Designing a minibinder for a protein-tyrosine-phosphatase

How does a small protein hold on to a surface where nonpolar side chains lie among charged ones? Covering the nonpolar groups is favorable, but taking water away from a charge is costly unless a partner replaces it. This site on the protein-tyrosine-phosphatase of Anaerolinea thermolimosa, made of helices and a proline-rich loop, poses that problem.

Target sequence: MRKSILFVCTGNICRSPMAEFIMKHLANHAGMKDELTISSAATSSWEVGEPIHPGTRRVLKKNNIPFDPQKRARQITPQDYQAYDHILVMDEYNLNSMPRSPKIEKLSRYGPPGIPEDIPDPYYTGNFDEVYEYIFASCVGFLKALEKHPKDGGDQ

Our starting minibinder, of 67 residues: QSERARIGYRILRLLFQRLKDSEEAVHAIADLTSYDFTNAEEYEAFIAEAKRIFGPEVVDEIERRAR

The two are predicted to dock like this:
């Protein structure tokens, strides 16, 4: 049974598309491509329709992570809350703008100790390489969690 | 954010970049995420385990690049 994962940040141009394409790449290399559905969305409508931020494109290219150059920012919908098994947000601001649900948790929870609880927004800091390191490590940890509990979508 | 932890995250990324189509290697990288890179003893354990999996020469090179 397929697991569905939605990465969420404020604008869906920097952090959540970065996480989406990193996770797709990891899943492919782990032999899980057909087992996962992976997407990303924004909490706000401010960037809807915009392409992936150039800083995010740069770090994905630098790290040999393929991505869809036609991906456009979209806002999370009511249907997304029902459709996705895991909704992984970047910071407390994202979390506080969303309903309470056991599906919704910070991506950083899955990273090694020392990952900031709130992944910084590189739109404001400019530091896309630092954010890549945090998101990559956290996605690797999340992949590990999925493999340990492959039946969580069913009986457990 | 500690300097040791930042180096640890870079090492994970660089190890992954060395891997090309290896499912076992992705899982090995995932296992390394359990170490606390902010703790000196755990960081050294992380390095030792990485060397056991990937070889000391590879890890030494990557650690130099990560610093």
């Amino acid at each position: 049974m397929r697991k569905s994962i939605l990465f969420v940040c404020t604008g869906n141009i920097c952090r959540s598309p970065m996480a989406e394409f990193i996770m797709k790449h990891l899943a492919n290399h782990a032999g899980m491509k057909d087992e996962l559905t992976i997407s990303s969305a924004a909490t706000s409508s401010w960037e809807v329709g915009e392409p992936i931020h150039p800083g995010t494109r740069r770090v994905l290219k630098k790290n040999n992570i393929p991505f869809d150059p036609q991906k456009r920012a979209r806002q999370i919908t009511p249907q997304d809350y029902q459709a996705y098994d895991h909704i992984l947000v970047m910071d407390e601001y994202n979390l506080n703008s969303m309903p309470r649900s056991p599906k919704i948790e910070k991506l950083s929870r899955y990273g090694p100790p020392g990952i900031p609880e709130d992944i910084p927004d590189p739109y404001y800091t400019g530091n896309f390489d630092e954010v890549y390191e945090y998101i990559f490590a956290s996605c690797v940890g999340f992949l590990k969690a999925l493999e340990k509990h492959p039946k969580d979508g069913g009986d457990q | 954010q500690s300097e040791r932890a930042r180096i640890g995250y870079r090492i994970l990324r660089l190890l992954f970049q060395r891997l090309k189509d290896s499912e076992e290697a992705v899982h090995a990288i995932a296992d390394l995420t359990s170490y606390d890179f902010t703790n000196a003893e755990e960081y050294e354990a992380f390095i030792a385990e990485a060397k056991r999996i990937f070889g000391p020469e590879v890890v030494d090179e990557i650690e130099r690049r990560a610093r």

Every structure and binding outcome here is a computed prediction, and none is measured in an experiment.

The binder meets the target mainly through its first two helices and the loop after them. Each round mutates the current lead, meaning the best design so far. Target residues are always labelled as such, and all others belong to the binder.

1. Problem: Should Q17F/D31A be avoided? Solution: Yes, predicted binding drops. In the starting design, Q17 on helix 1 hydrogen-bonds to target N63, and D31 on helix 2 forms a salt bridge with target K144. The variant has no reliable placement on the target. Neither new side chain can make those polar bonds, which may explain the drop, though we cannot divide the blame.

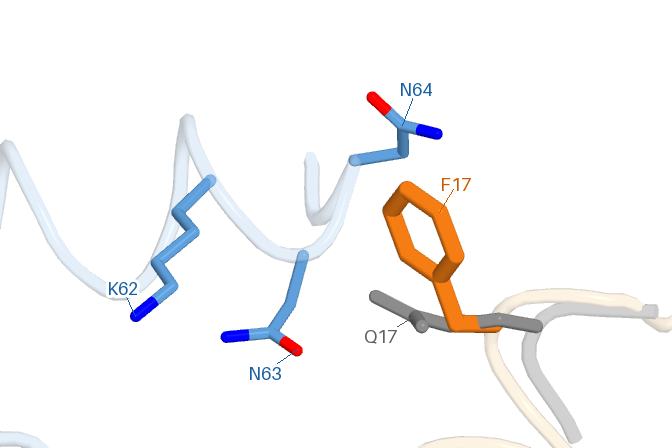
Q17F beside target K62, N63 and N64, with the old side chain gray, the new one orange and target residues blue. The close-ups each come from a single predicted structure, whose polar contacts are dashed; the description keeps to bonds found in a majority of the models.

2. Problem: Would Y35V help or hurt the interaction with the target? Solution: Hurt, the prediction says. Y35, in the loop after helix 2, only grazes target P112 and P113, yet with valine the binding mode becomes uncertain. Such light contact does not explain the loss.

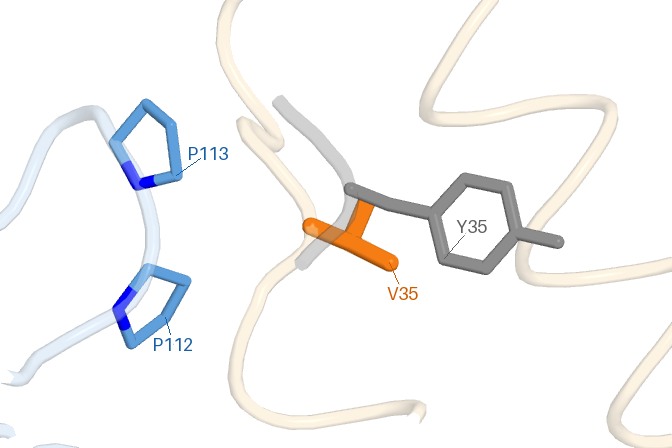
Y35V, overlaid on the lead's pose, near target P112 and P113.

3. Problem: Is the A30H variant predicted to bind worse than the current lead? Solution: Yes, far worse. A30 on helix 2 rests against target K144, and no dependable complex emerges with histidine. Alanine's side chain is just a methyl group, so we can infer that the helix lies too close to the target here to admit a ring.

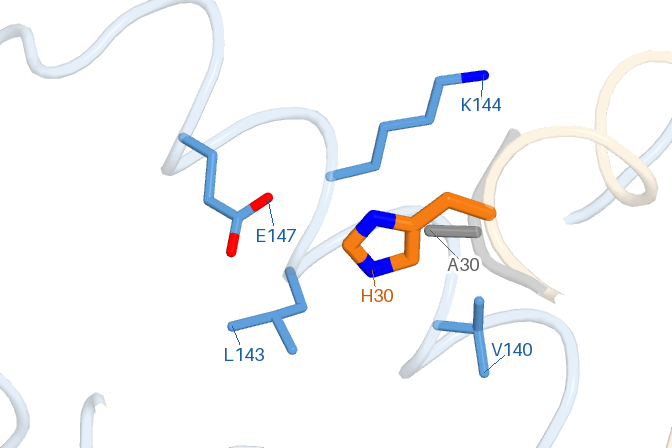
A30H among target V140, L143, K144 and E147.

4. Problem: If L12V/E23A were made, would you expect a stronger or weaker binder? Solution: Weaker, as modelled. L12 on helix 1 lightly touches target F136 and A137, while E23 on helix 2 lies against target A30. The variant cannot be placed with confidence. Valine is shorter than leucine and less suited to a helix, but either mutation could be responsible.

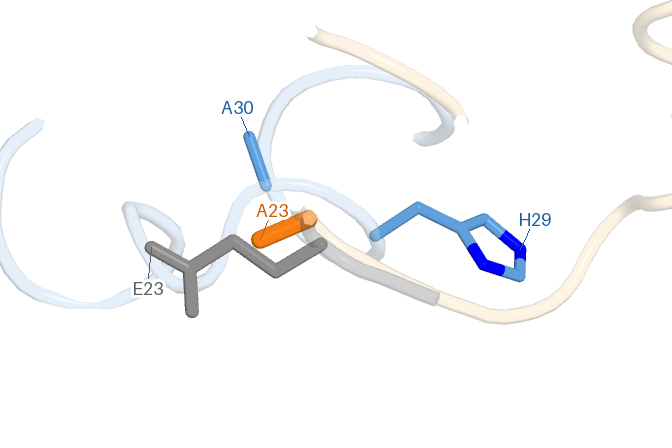
E23A beside target H29 and A30.

5. Problem: Should we steer clear of R10Y/K20T? Solution: Yes, computed binding falls. R10 on helix 1 only brushes target E133, and loop residue K20 has no lasting contact. The variant's position is unresolved, and the contacts offer little explanation. Removing positive charge may matter near an acidic part of the target.

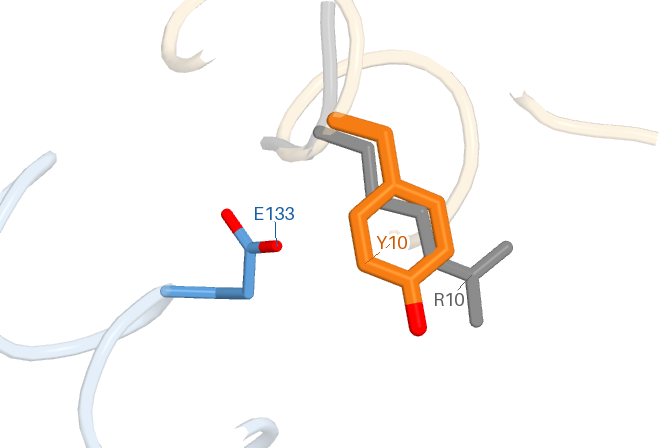
R10Y, overlaid on the lead's pose, near target E133.

6. Problem: Would F16W/D36P help or hurt? Solution: It hurts predicted binding. F16 on helix 1 nestles against target H25, L26 and F136, and loop residue D36 leans on target P113. No clear arrangement is found for the variant. Tryptophan may be too large for that patch, or proline may bend the loop unfavorably.

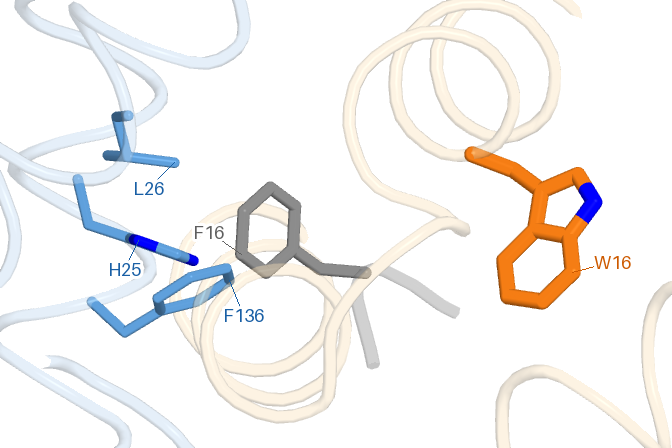
F16W, overlaid on the lead's pose, with target H25, L26 and F136.

7. Problem: Is F16V/A30I worse than the current lead? Solution: Yes, its modelled binding is much worse. Valine removes the ring that meets target H25, L26 and F136, while isoleucine adds bulk where A30 meets target K144. A gap in one place and crowding in another are plausible, though we have no trustworthy structure to check.

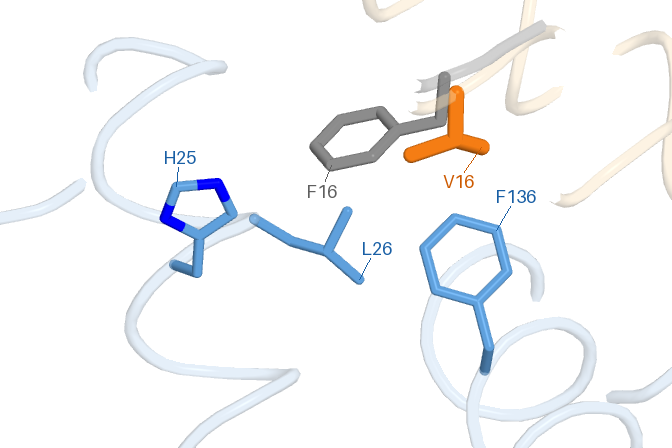
F16V, overlaid on the lead's pose, with target H25, L26 and F136.

8. Problem: With D21M/F37W, would you expect a stronger or weaker binder? Solution: Much stronger, by prediction, and this becomes the current lead. Both positions lie in loops. D21 hardly reaches target H29, whereas M21 packs against it, and W37 keeps the contact F37 makes with target P112. On helix 1, L12 settles onto target F136, and Y9 gains packing with target E133 and A137 while losing its hydrogen bonds to the backbone of target P113, G114 and I115. Flexible methionine suits a histidine face, and a broad aromatic ring suits proline, so either mutation could supply the gain.

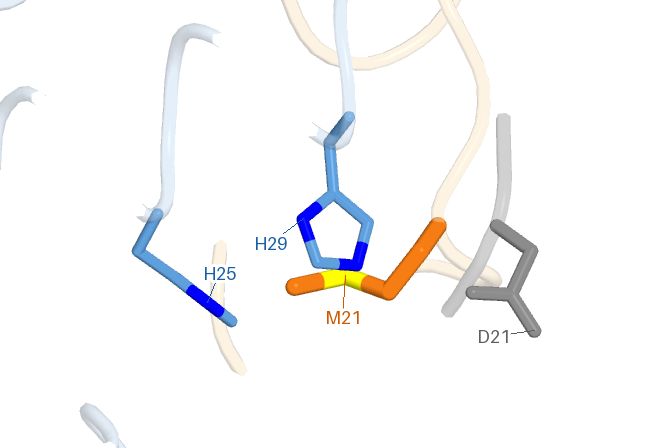
D21M beside target H25 and H29.

9. Problem: Should H27R/I29L be avoided? Solution: No, it boosts predicted binding, and both helix 2 mutations join the current lead. H27 hydrogen-bonds to and packs against target E147, whereas R27 forms a salt bridge with it. I29 sits on target V140, while L29 only skims target F136 and V140, and neighboring A30 now reaches target V140. Pairing opposite charges is an appealing explanation, but arginine is not tested alone.

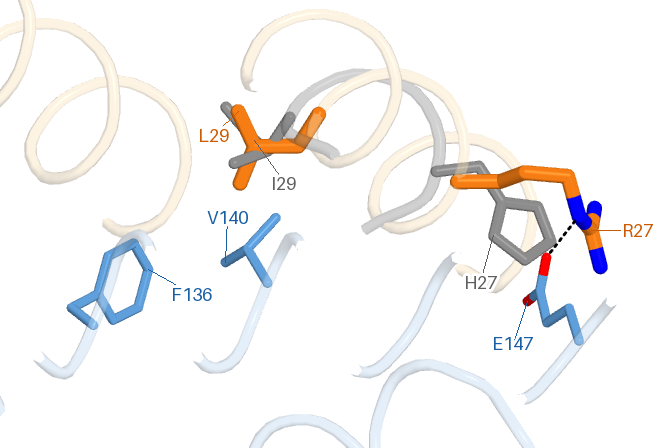
H27R/I29L with target F136, V140 and E147.

10. Problem: Would A30P/D36E help or hurt the interaction? Solution: Hurt, and badly, in the prediction. A30 fits against target V140 and K144, and D36 against target P113, but the variant finds no convincing fit. Proline within a helix lacks the amide hydrogen needed for backbone bonding, making it the likelier culprit, although the longer acid may contribute.

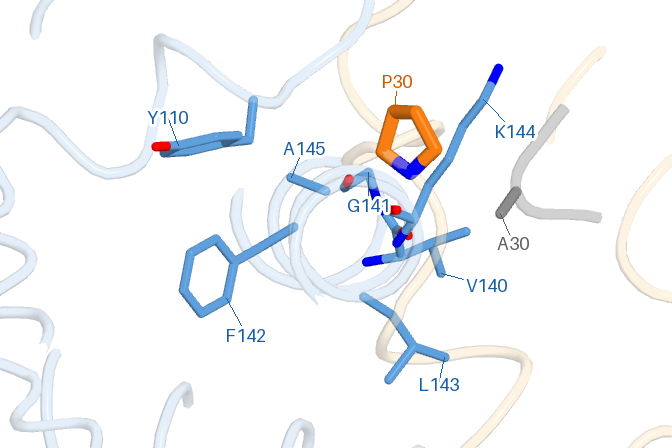
A30P, overlaid on the lead's pose, with target residues including V140, G141 and K144.

11. Problem: Does Y9G/M21F fare worse than the current lead? Solution: Yes, its computed binding is far worse. Y9 on helix 1 spans target P112, I115, E133, Y134 and A137, and M21 covers target H29. The variant's contacts are uncertain. Glycine removes the ring bridging the target's loop and helix and tends to loosen helices, which probably outweighs whatever F21 does.

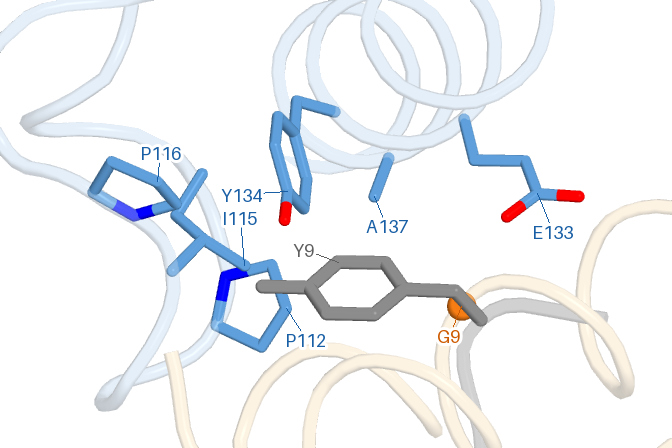
Y9G among target P112, I115, P116, E133, Y134 and A137.

12. Problem: If Y35F/D36I were made, would you predict a stronger or weaker binder? Solution: Much weaker, as computed. In the lead's loop, Y35 grazes target P112 and P113, and D36 rests on target P113. The variant has no well-defined docking position. Both mutations strip away polar groups that might support the loop's shape, but the contacts alone do not account for so large a loss.

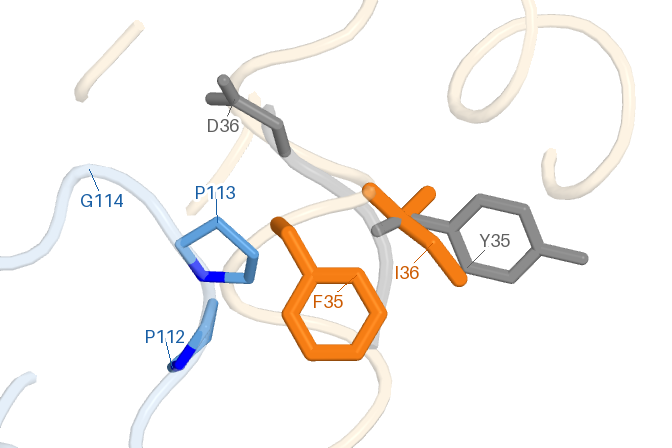
Y35F/D36I, overlaid on the lead's pose, near target P112, P113 and G114.

13. Problem: Is E23P a mutation to avoid? Solution: No, predicted binding rises greatly, and it enters the current lead. P23 touches target A30 just as E23 does. Farther along helix 2, R27 gains packing with target E147, L29 with target V140 and T33 with target G141. Meanwhile M21 eases off target H29, and D31 loses its salt bridge to target K144. Position 23 lies in the helix's first turn, where proline needs no amide hydrogen, so its rigidity may help seat the whole helix.

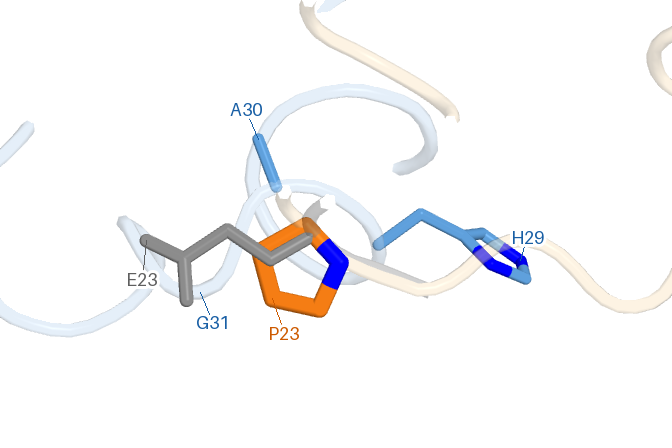
E23P beside target H29, A30 and G31.

14. Problem: Would F16I/M21K help or hurt? Solution: It hurts modelled binding severely. F16 contacts target H25, L26, H29 and F136, while I16 keeps only target H29 and F136. K21 packs against target H29, to which the backbones of L19 and S22 now hydrogen-bond. R13 replaces Q17 as the partner of target N63, and L12 and Q1 lose packing with target V140 and P116, respectively. The new bonds apparently cannot make up for the missing ring, though lysine may carry its own cost.

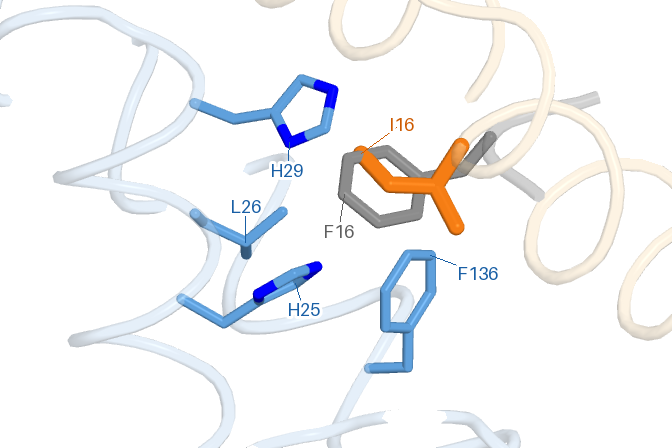
F16I among target H25, L26, H29 and F136.

15. Problem: Is the S34L variant worse than the current lead? Solution: No, their predicted binding is comparable, and serine stays. S34 on helix 2 hydrogen-bonds to target K144, whereas L34 packs against it. Lysine offers both a charged tip and a hydrocarbon stem, so one kind of contact seems to substitute for the other.

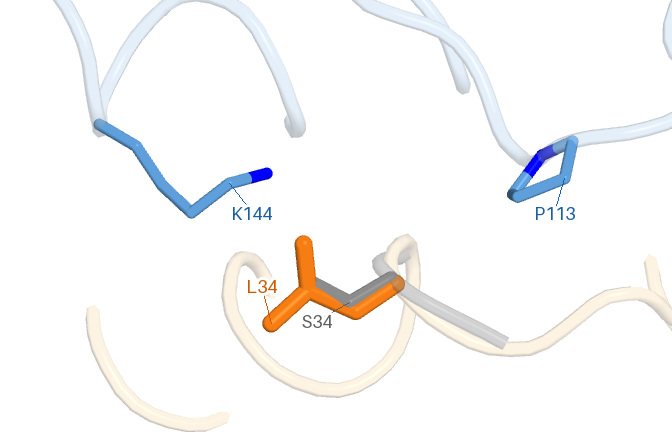
S34L near target P113 and K144.

16. Problem: If Q1L were made, would you expect a stronger or weaker binder? Solution: Neither; the prediction is about the same, and the lead keeps Q1. This terminal glutamine hydrogen-bonds to the backbone of target G114 and lies against target P116 and Y134. Leucine retains only target Y134. Contacts at a chain end may be worth little because ends tend to be mobile.

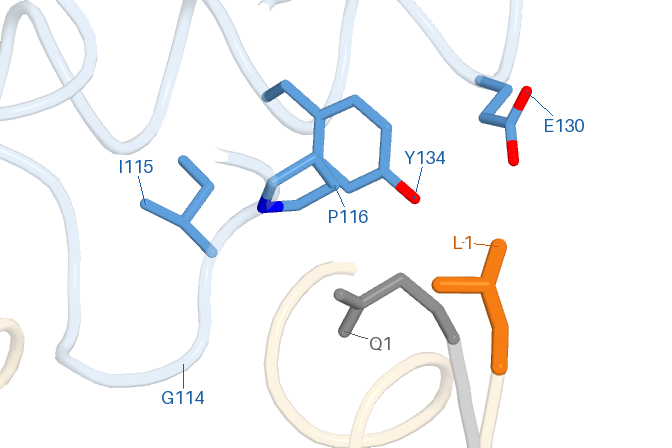
Q1L with target G114, I115, P116, E130 and Y134.

17. Problem: Should P23L/T33S be avoided? Solution: Yes, computed binding drops sharply. L23 still touches target A30 but lacks proline's rigidity. T33 on helix 2 packs against target P112, V140 and G141 and hydrogen-bonds to target K144, while S33, a methyl group smaller, only skims that area. Q1 and L12 also lose contacts. M21 regains target H29 and D31 its salt bridge to target K144, without rescuing the design. Either mutation may unseat helix 2.

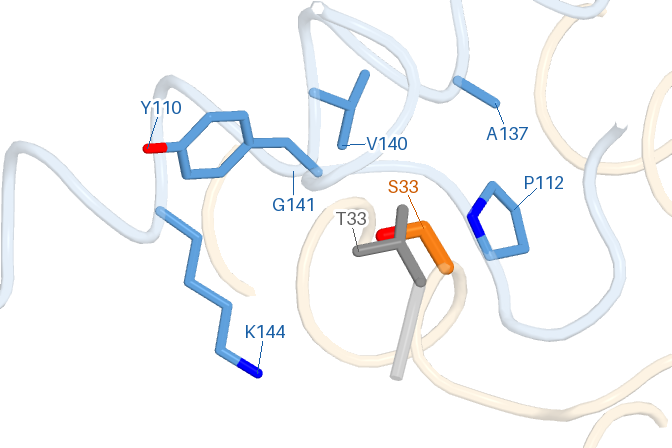
T33S among target Y110, P112, A137, V140, G141 and K144.

18. Problem: Would L12F/R13W help or hurt the interaction? Solution: Hurt, by a wide predicted margin. On helix 1, L12 fits against target F136, A137 and V140. R13 lies along target Y132, E133 and F136, forming a salt bridge with that glutamate. The variant yields no credible complex. Larger rings may crowd this face, and tryptophan cannot replace the charge.

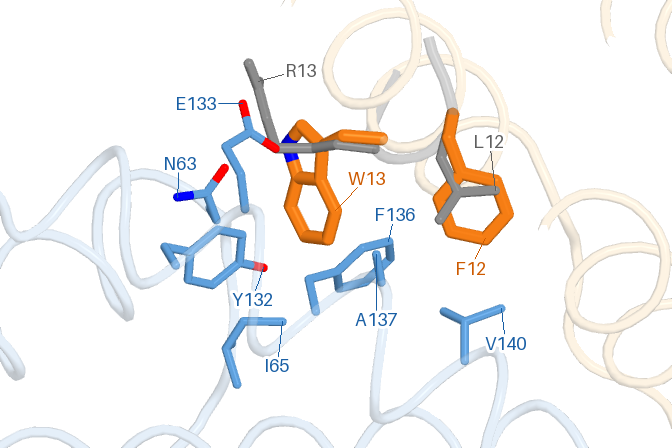
L12F/R13W, overlaid on the lead's pose, with target residues including Y132, E133, F136 and V140.

19. Problem: Is L29K expected to bind worse than the current lead? Solution: Yes, worse. L29 on helix 2 rests on target V140, whereas K29 makes no persistent contact. F16 shifts from target H25 to target V140, M21 regains target H29, and both L12 and R13 lose their packing with target F136. A charge probably fits poorly at this nonpolar spot and disturbs its neighbors.

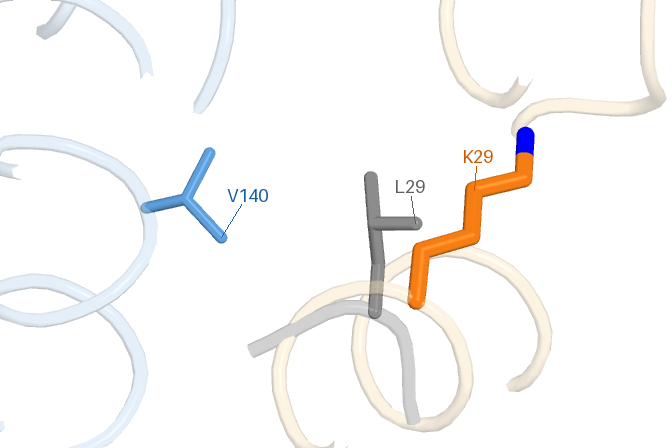
L29K beside target V140.

The best design is the lead from round 13, carrying D21M/E23P/H27R/I29L/F37W. It is predicted to bind far better than the start, and its interface is modelled with confidence.

Final sequence: QSERARIGYRILRLLFQRLKMSPEAVRALADLTSYDWTNAEEYEAFIAEAKRIFGPEVVDEIERRAR

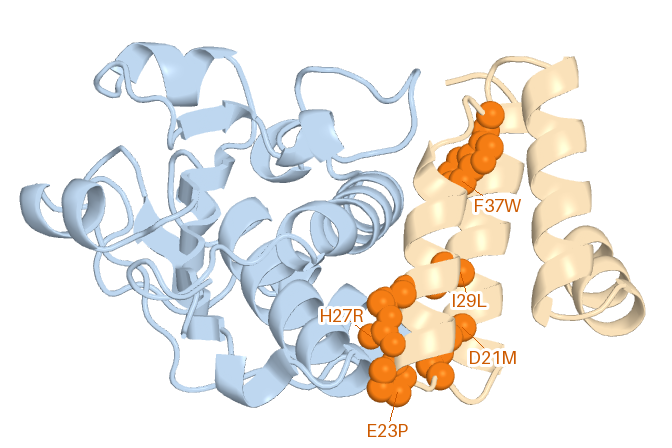
The final complex, with the target pale blue, the binder pale orange and side chains that differ from the start as orange spheres.

What, then, does this target want? The predictions favor closely fitted nonpolar packing around target F136 and V140, supplied by aromatic F16 and aliphatic L12 and L29, with a small alanine at 30 and threonine at 33. They favor aromatic rings at 9 and 37 against target P112, and proline at 23 to begin helix 2. Around this center, the best design sets R13 and R27 against target E133 and E147, Q17 against target N63, and methionine at 21 near target H29. Positions 1 and 34 tolerate leucine.

The predictions argue against bulk at 30, a positive charge at 29 and valine in place of Y35. Those lessons, like the benefit of P23, rest on single mutations. Paired mutations suggest, less certainly, that we should also avoid removing the ring at 9, resizing F16, putting large rings at 12 and 13, placing proline in the middle of helix 2, shrinking T33 or replacing D36.